# Substitutions in a nanobody designed against a Ligilactobacillus ruminis helix-turn-helix protein

A lone tryptophan, in a loop just beyond a helix, marked the site addressed on this helix-turn-helix domain-containing protein from Ligilactobacillus ruminis. Phenylalanines and glutamates lined the neighbouring helices. Every structure and outcome described here was computed, and none was measured.

Target sequence: MLNLNELKAERIRRGYSVEGLAQKMGHRKDWIYRRESGQATLGAYEFIEICQAMGCTEEETFSLFARLSHNWDKKGEDNLIHQ

Starting nanobody: DVQLVESGGGLVQAGGSLRLSCAASGFIPNVLYSYWGRQAPGKGREWVSGINAAGNLTAYASSVKGRFTISRDNAKNTLYLQMNNLKPEDTALYYCVKVAIVRVPGSSYYEFGFYWGQGTQVTVSS

Backbone model:
């Protein structure tokens, strides 16, 4: 399970409201909230697009993803691919 | 069914060095990031170091920066962690992770796919 609180924290650090960031990306006002709360799945390209909308460099995107994935359980979450 | 296999762990005295390797048993398409994590007995997992697919961006936890170096050999599809000036607090099970973009079957949706190794033990004695 990704640590979605790290995504929320980074958005707040950069000064974006959930509604403002969603609208900047051309989505309904609840779009960011639903992904930060886990009510909707955060897809791989959606993560990248959120970072782009927040003005993240590639390095910042890389660092943010590392924080989201930092405490990954080896035994697996539903979204974990392991043999 | 791709497996990641870590090697290179062992017992080493404080101040010593080890080089860890992580090899994949097969092809993993669309790898975005690779990283090393570690877990000490009775502790939570700690992210140690990561590298992007191109190999031009690296990052390190503050506890290891300047002592550890992540690298990769594209020809061998192998991830490395050079660990220098080891300390007793570096004692842990070290594991590699590859993160890929994976299409959800039967849809246009893409998710993160994670591939984990079983880890290699590093024990640093004082």
């Amino acid at each position: 399970m990704l640590n979605l609180n790290e995504l929320k924290a980074e958005r707040i650090r950069r000064g974006y409201s959930v509604e403002g960031l969603a609208q900047k990306m051309g989505h309904r006002k609840d779009w960011i909230y639903r992904r930060e709360s886990g009510q909707a799945t955060l897809g791989a390209y959606e993560f990248i697009e959120i970072c782009q909308a927040m003005g993240c460099t590639e390095e910042e995107t890389f660092s943010l993803f590392a924080r989201l994935s930092h405490n990954w359980d080896k035994k697996g979450e539903d979204n974990l691919i392991h043999q | 069914d791709v497996q990641l296999v870590e090697s290179g762990g062992g017992l080493v005295q404080a101040g010593g060095s080890l080089r860890l390797s992580c090899a994949a048993s097969g092809f993993i398409p669309n790898v975005l990031y690779s990283y090393w994590g570690r877990q000490a007995p009775g502790k939570g997992r700690e992210w140690v170091s990561g590298i992007n697919a191109a190999g031009n961006l690296t990052a390190y936890a503050s506890s290891v920066k300047g002592r550890f170096t992540i690298s990769r050999d594209n020809a061998k599809n192998t991830l490395y962690l050079q660990m220098n000036n080891l300390k007793p607090e570096d004692t842990a099970l070290y594991y590699c992770v590859k993160v890929a973009i994976v299409r959800v079957p039967g849809s246009s949706y893409y998710e993160f796919g994670f591939y984990w190794g079983q880890g290699t033990q590093v024990t640093v004695s004082s």

Residues were numbered sequentially along each chain, without an antibody numbering scheme. Each mutant was made from and compared with the parent, meaning the best design up to that point.

1. Asn52Asp altered a CDR2 residue that hydrogen-bonded to target Glu58 and lay against target Phe62. The substitution was predicted to weaken binding and was dropped. No reliable complex emerged, possibly because a hydrogen-bond donor had become a negative charge beside a glutamate.

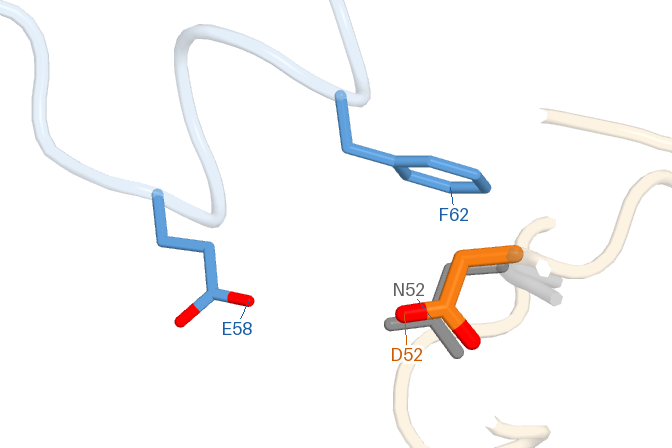
Asn52Asp near target Glu58 and Phe62, with the old side chain gray, the new one orange and target residues blue. Throughout, dashed lines are the polar contacts of just the one model drawn; a bond that most other predictions lack is treated as absent in the text.

2. Phe114Leu replaced a CDR3 ring in contact with target Leu2, Phe65, Ser69 and Trp72. This was expected to hurt, and the parent stayed. The mutant could not be placed with confidence. Leucine, though hydrophobic, may have lacked the breadth to span these residues.

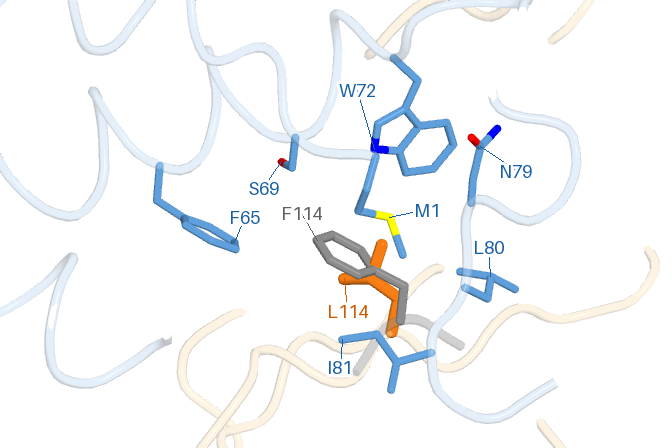
Phe114Leu with target Phe65, Ser69 and Trp72.

3. Tyr35Gln changed a CDR1 residue that only grazed target Ser69. Binding was predicted to strengthen, and the mutant became the parent. Gln35 hydrogen-bonded to Ser69, suggesting that a flexible amide suited this polar spot better than a bulky ring. Nanobody Trp47, Val97 and Trp116 gained contact with target Ser69, Trp72 and Ile81, respectively. The losses included the hydrogen bonds from nanobody Trp47 to target His70 and from nanobody Asn52 to target Glu58.

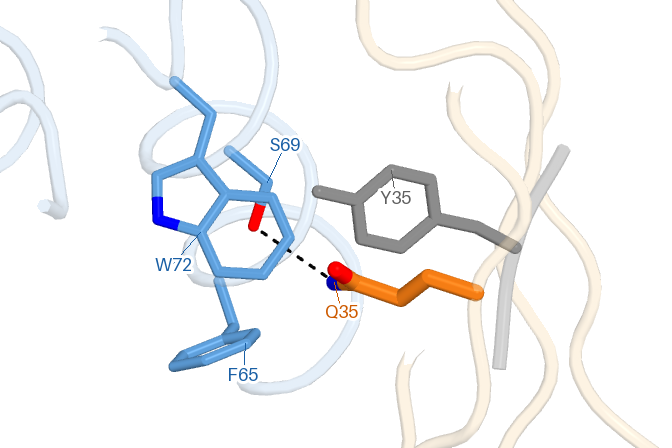
Tyr35Gln with target Phe65, Ser69 and Trp72.

4. Phe114Ile returned to the CDR3 ring, which now rested on target Met1, Leu2 and Phe65. The substitution was predicted to weaken binding greatly and was discarded. As with leucine, no dependable binding mode was found, implying that the position needed a large, flat side chain.

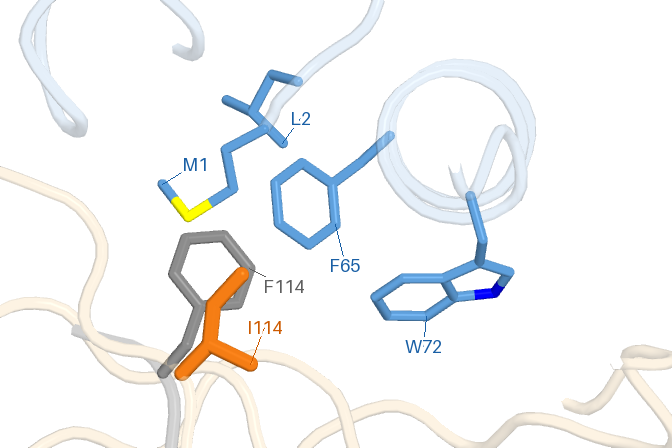
Phe114Ile with target Met1, Leu2, Phe65 and Trp72.

5. Tyr33Ile removed a CDR1 ring lying against target Phe62 and Phe65. Weaker binding was predicted, so tyrosine was retained. Ile33 touched both phenylalanines and also target Ala66, but nanobody Phe114 lost target Phe65, and nanobody Trp47 and Trp116 gave up their recently gained contacts. A branched aliphatic group probably fitted the aromatic pair less well.

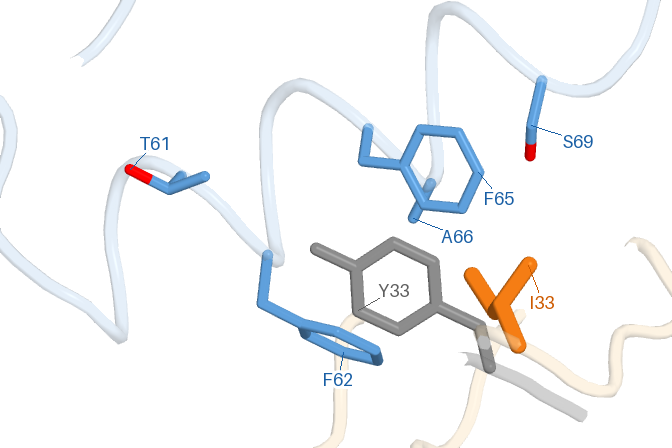
Tyr33Ile with target Phe62, Phe65 and Ala66.

6. Tyr109Gly deleted a CDR3 side chain that hydrogen-bonded to target Glu46 and to the backbone of target Thr41 and Gly43, while packing against Gly43 and Glu46. Predicted binding was essentially unchanged, and the parent was kept. Gly109 made no lasting contact, so the tyrosine's interactions apparently brought little net benefit.

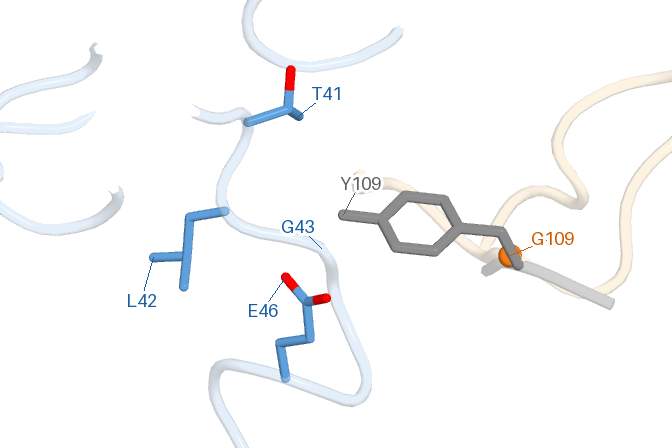
Tyr109Gly with target Thr41, Gly43 and Glu46.

7. Tyr109Phe removed only the hydroxyl from the same tyrosine, with its hydrogen bonds around target Thr41, Gly43 and Glu46. The change was expected to help and was carried forward. Phe109 lay against those residues without hydrogen bonding. Taken with the glycine result, this suggested that the ring was useful but that the cost of stripping water from the hydroxyl had cancelled its benefit.

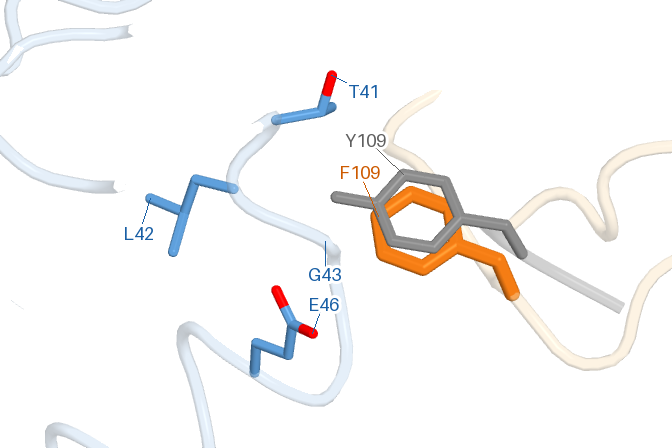
Tyr109Phe with target Thr41, Gly43 and Glu46.

8. Leu57Ile reshaped a CDR2 side chain resting on target Glu58, Glu59 and Phe62. It was predicted to weaken binding and was not adopted. Ile57 had the same partners, so the contacts offered no explanation, although branching next to the backbone may have fitted poorly.

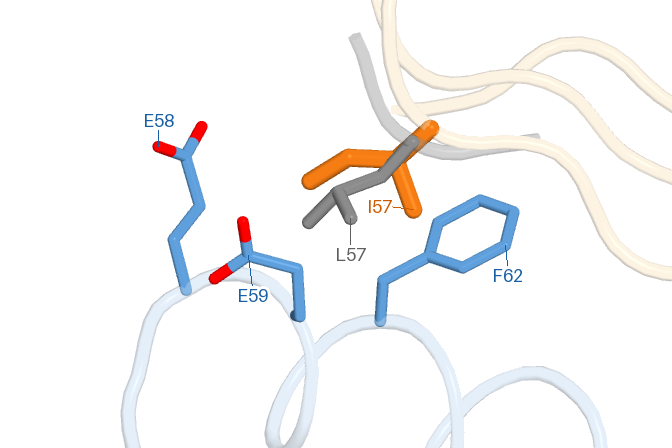
Leu57Ile with target Glu58, Glu59 and Phe62.

9. Glu111Trp enlarged a CDR3 residue that had merely brushed target Ala44. This was expected to hurt badly, and glutamate stayed. Trp111 reached target Thr41, and nanobody Tyr115 met target Ile81, gains that did not account for the result. The indole may have disturbed a loop whose adjacent residues, nanobody Tyr110 and Phe112, both engaged the target.

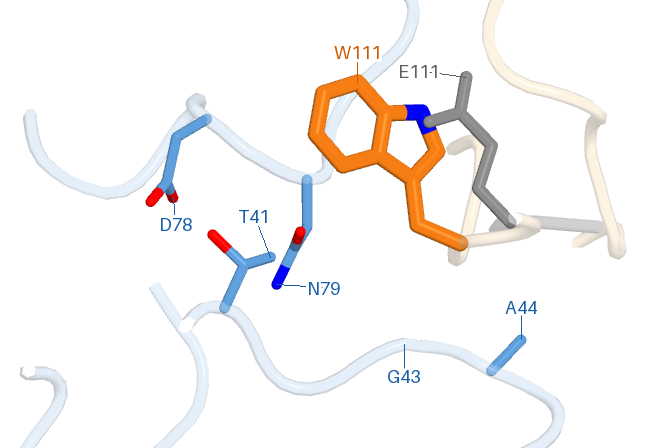
Glu111Trp with target Thr41, Gly43 and Ala44, the old binder laid onto the new pose.

10. Leu32Tyr introduced a ring at a CDR1 position that had no persistent contact with the target. The mutant was predicted to strengthen binding and took over as parent. Tyr32 settled against target Phe65, probably extending the aromatic cluster there, and the nanobody shifted. Its Tyr33 gained target Ala66, its Tyr115 gained target His82, and its Gln35 now bonded to the backbone of target Ser69 instead of the side chain.

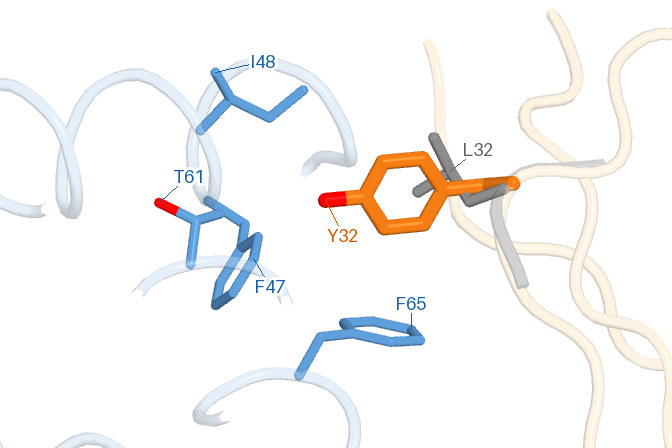
Leu32Tyr with target Phe47, Ile48 and Phe65, the old binder laid onto the new pose.

11. Gly50Ser added a side chain in CDR2, where the glycine scarcely touched target Phe62. The prediction was for weaker binding, and the substitution was set aside. Ser50 pressed on Phe62, and the nanobody moved. Its Tyr32 and Trp116 picked up target Ile48 and Ile81, but its Gln35 lost the bond to target Ser69 and its Tyr115 left target His82. There may have been too little room even for serine.

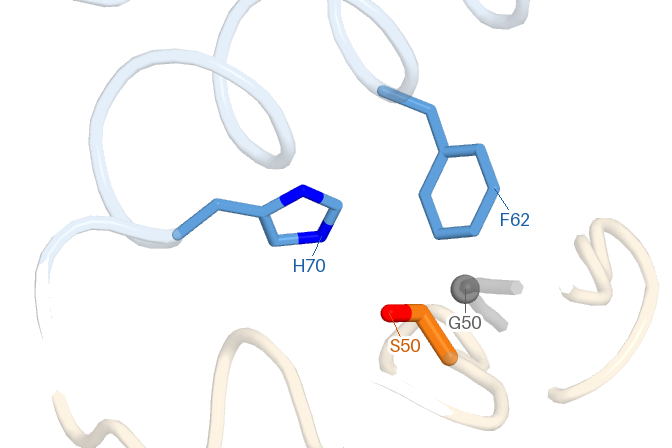
Gly50Ser with target Phe62 and His70.

12. Tyr33Arg placed a positive charge where the CDR1 tyrosine met target Phe62, Phe65 and Ala66. A large loss of binding was predicted, leaving the parent in place. No convincing complex was obtained. Arginine can stack on aromatic rings, but burying its charge in this nonpolar patch was probably too costly.

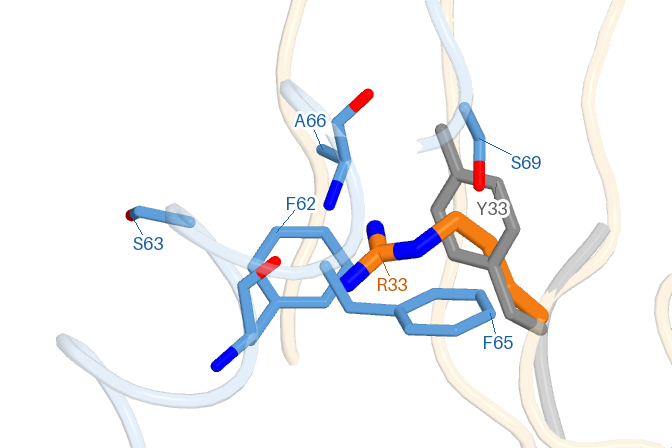
Tyr33Arg with target Phe62, Phe65 and Ala66, the variant laid onto the earlier design's pose.

13. Tyr32Phe took the hydroxyl off the CDR1 ring that contacted target Phe65. It was expected neither to help nor to hurt, and tyrosine was kept. Phe32 preserved that contact and also reached target Ile48. The ring therefore seemed to be what mattered at this position.

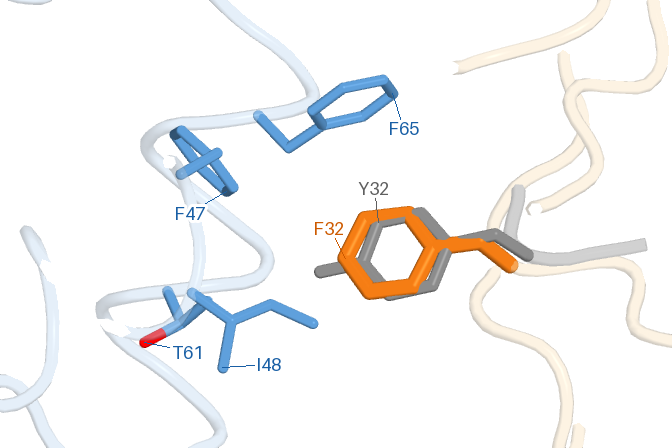
Tyr32Phe with target Ile48 and Phe65.

14. Tyr33Asp put a short, acidic side chain in place of the ring against target Phe62, Phe65 and Ala66. The substitution was predicted to weaken binding severely and was rejected. The mutant's placement was unreliable. With either charge faring very poorly and isoleucine also falling short, the patch appeared to prefer an uncharged aromatic partner.

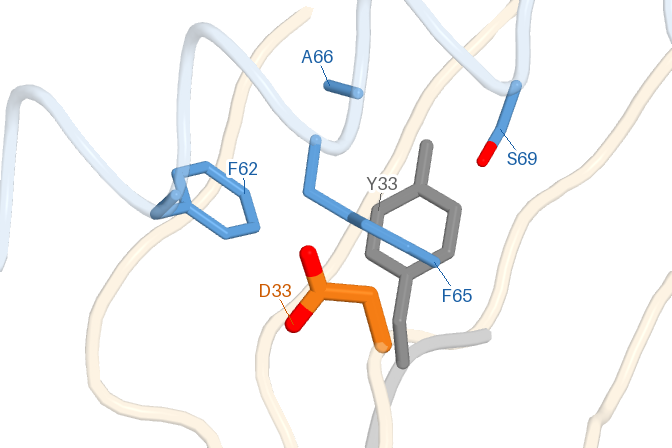
Tyr33Asp with target Phe62, Phe65 and Ala66, the variant laid onto the earlier design's pose.

15. Leu57Met exchanged the CDR2 leucine on target Glu58, Glu59 and Phe62 for an unbranched side chain. Predicted binding held about level, and the parent remained. Met57 kept the same partners. Unlike isoleucine, neither leucine nor methionine branches at the beta carbon, which may explain why they were interchangeable.

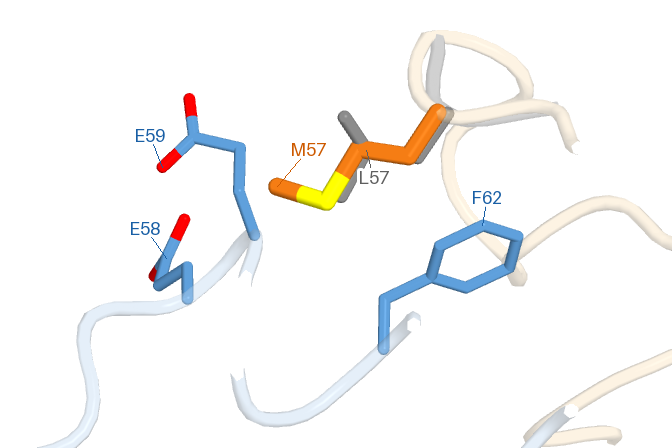
Leu57Met with target Glu58, Glu59 and Phe62.

16. Gly113Gln added a polar side chain at a CDR3 position with no regular target partner. No appreciable effect on binding was predicted, and the change was not kept. Gln113 also made no sustained contact, which probably explained the tolerance, although the nanobody shifted and its Tyr115 lost target His82.

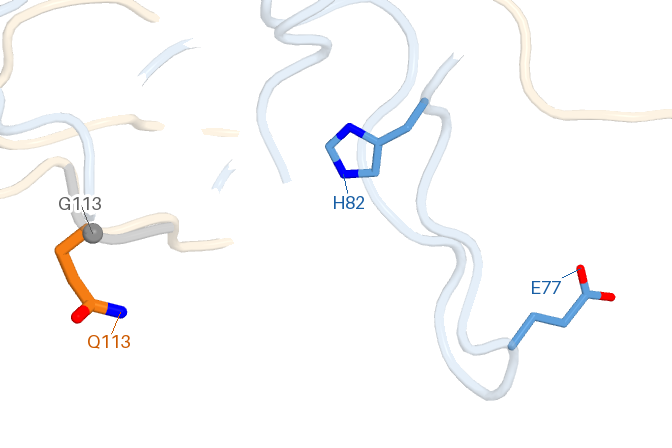
Gly113Gln with target Glu77 and His82.

The best design overall was mutant 10, which combined Tyr35Gln, Tyr109Phe and Leu32Tyr. It was predicted to bind far more strongly than the starting nanobody, and its interface was modelled with confidence.

Final nanobody: DVQLVESGGGLVQAGGSLRLSCAASGFIPNVYYSQWGRQAPGKGREWVSGINAAGNLTAYASSVKGRFTISRDNAKNTLYLQMNNLKPEDTALYYCVKVAIVRVPGSSFYEFGFYWGQGTQVTVSS

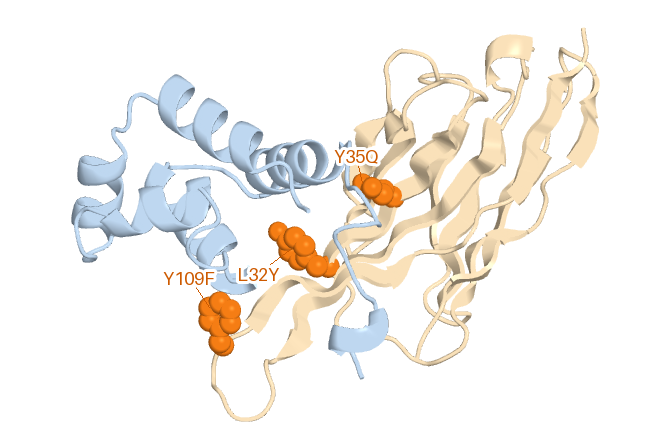
The whole final complex, with the target pale blue, the nanobody pale orange and side chains that differ from the start as orange spheres.

The predictions favored aromatic side chains on the target's nonpolar surface. These were Tyr33 against target Phe62 and Phe65, tyrosine or phenylalanine at nanobody position 32 against Phe65, and Phe114 against target Leu2 and Trp72. Elsewhere they favored glutamine at nanobody position 35, bonding to target Ser69, and a ring without a hydroxyl at position 109, over target Thr41 and Gly43. Leucine or methionine suited position 57, and glycine was preferred to serine at position 50.

Other modelled supports were never varied. They included nanobody Phe112 among target Leu2, Ala44, Phe47 and Phe65, the backbone hydrogen bond from nanobody Tyr110 to target Ala44, and the salt bridge from framework Arg45 to target Asp73.

The predictions argued against charge at nanobody position 33, aliphatic replacements at 33 or 114, aspartate at 52 beside target Glu58, isoleucine at 57 and tryptophan at 111. Added contacts alone did not ensure stronger predicted binding.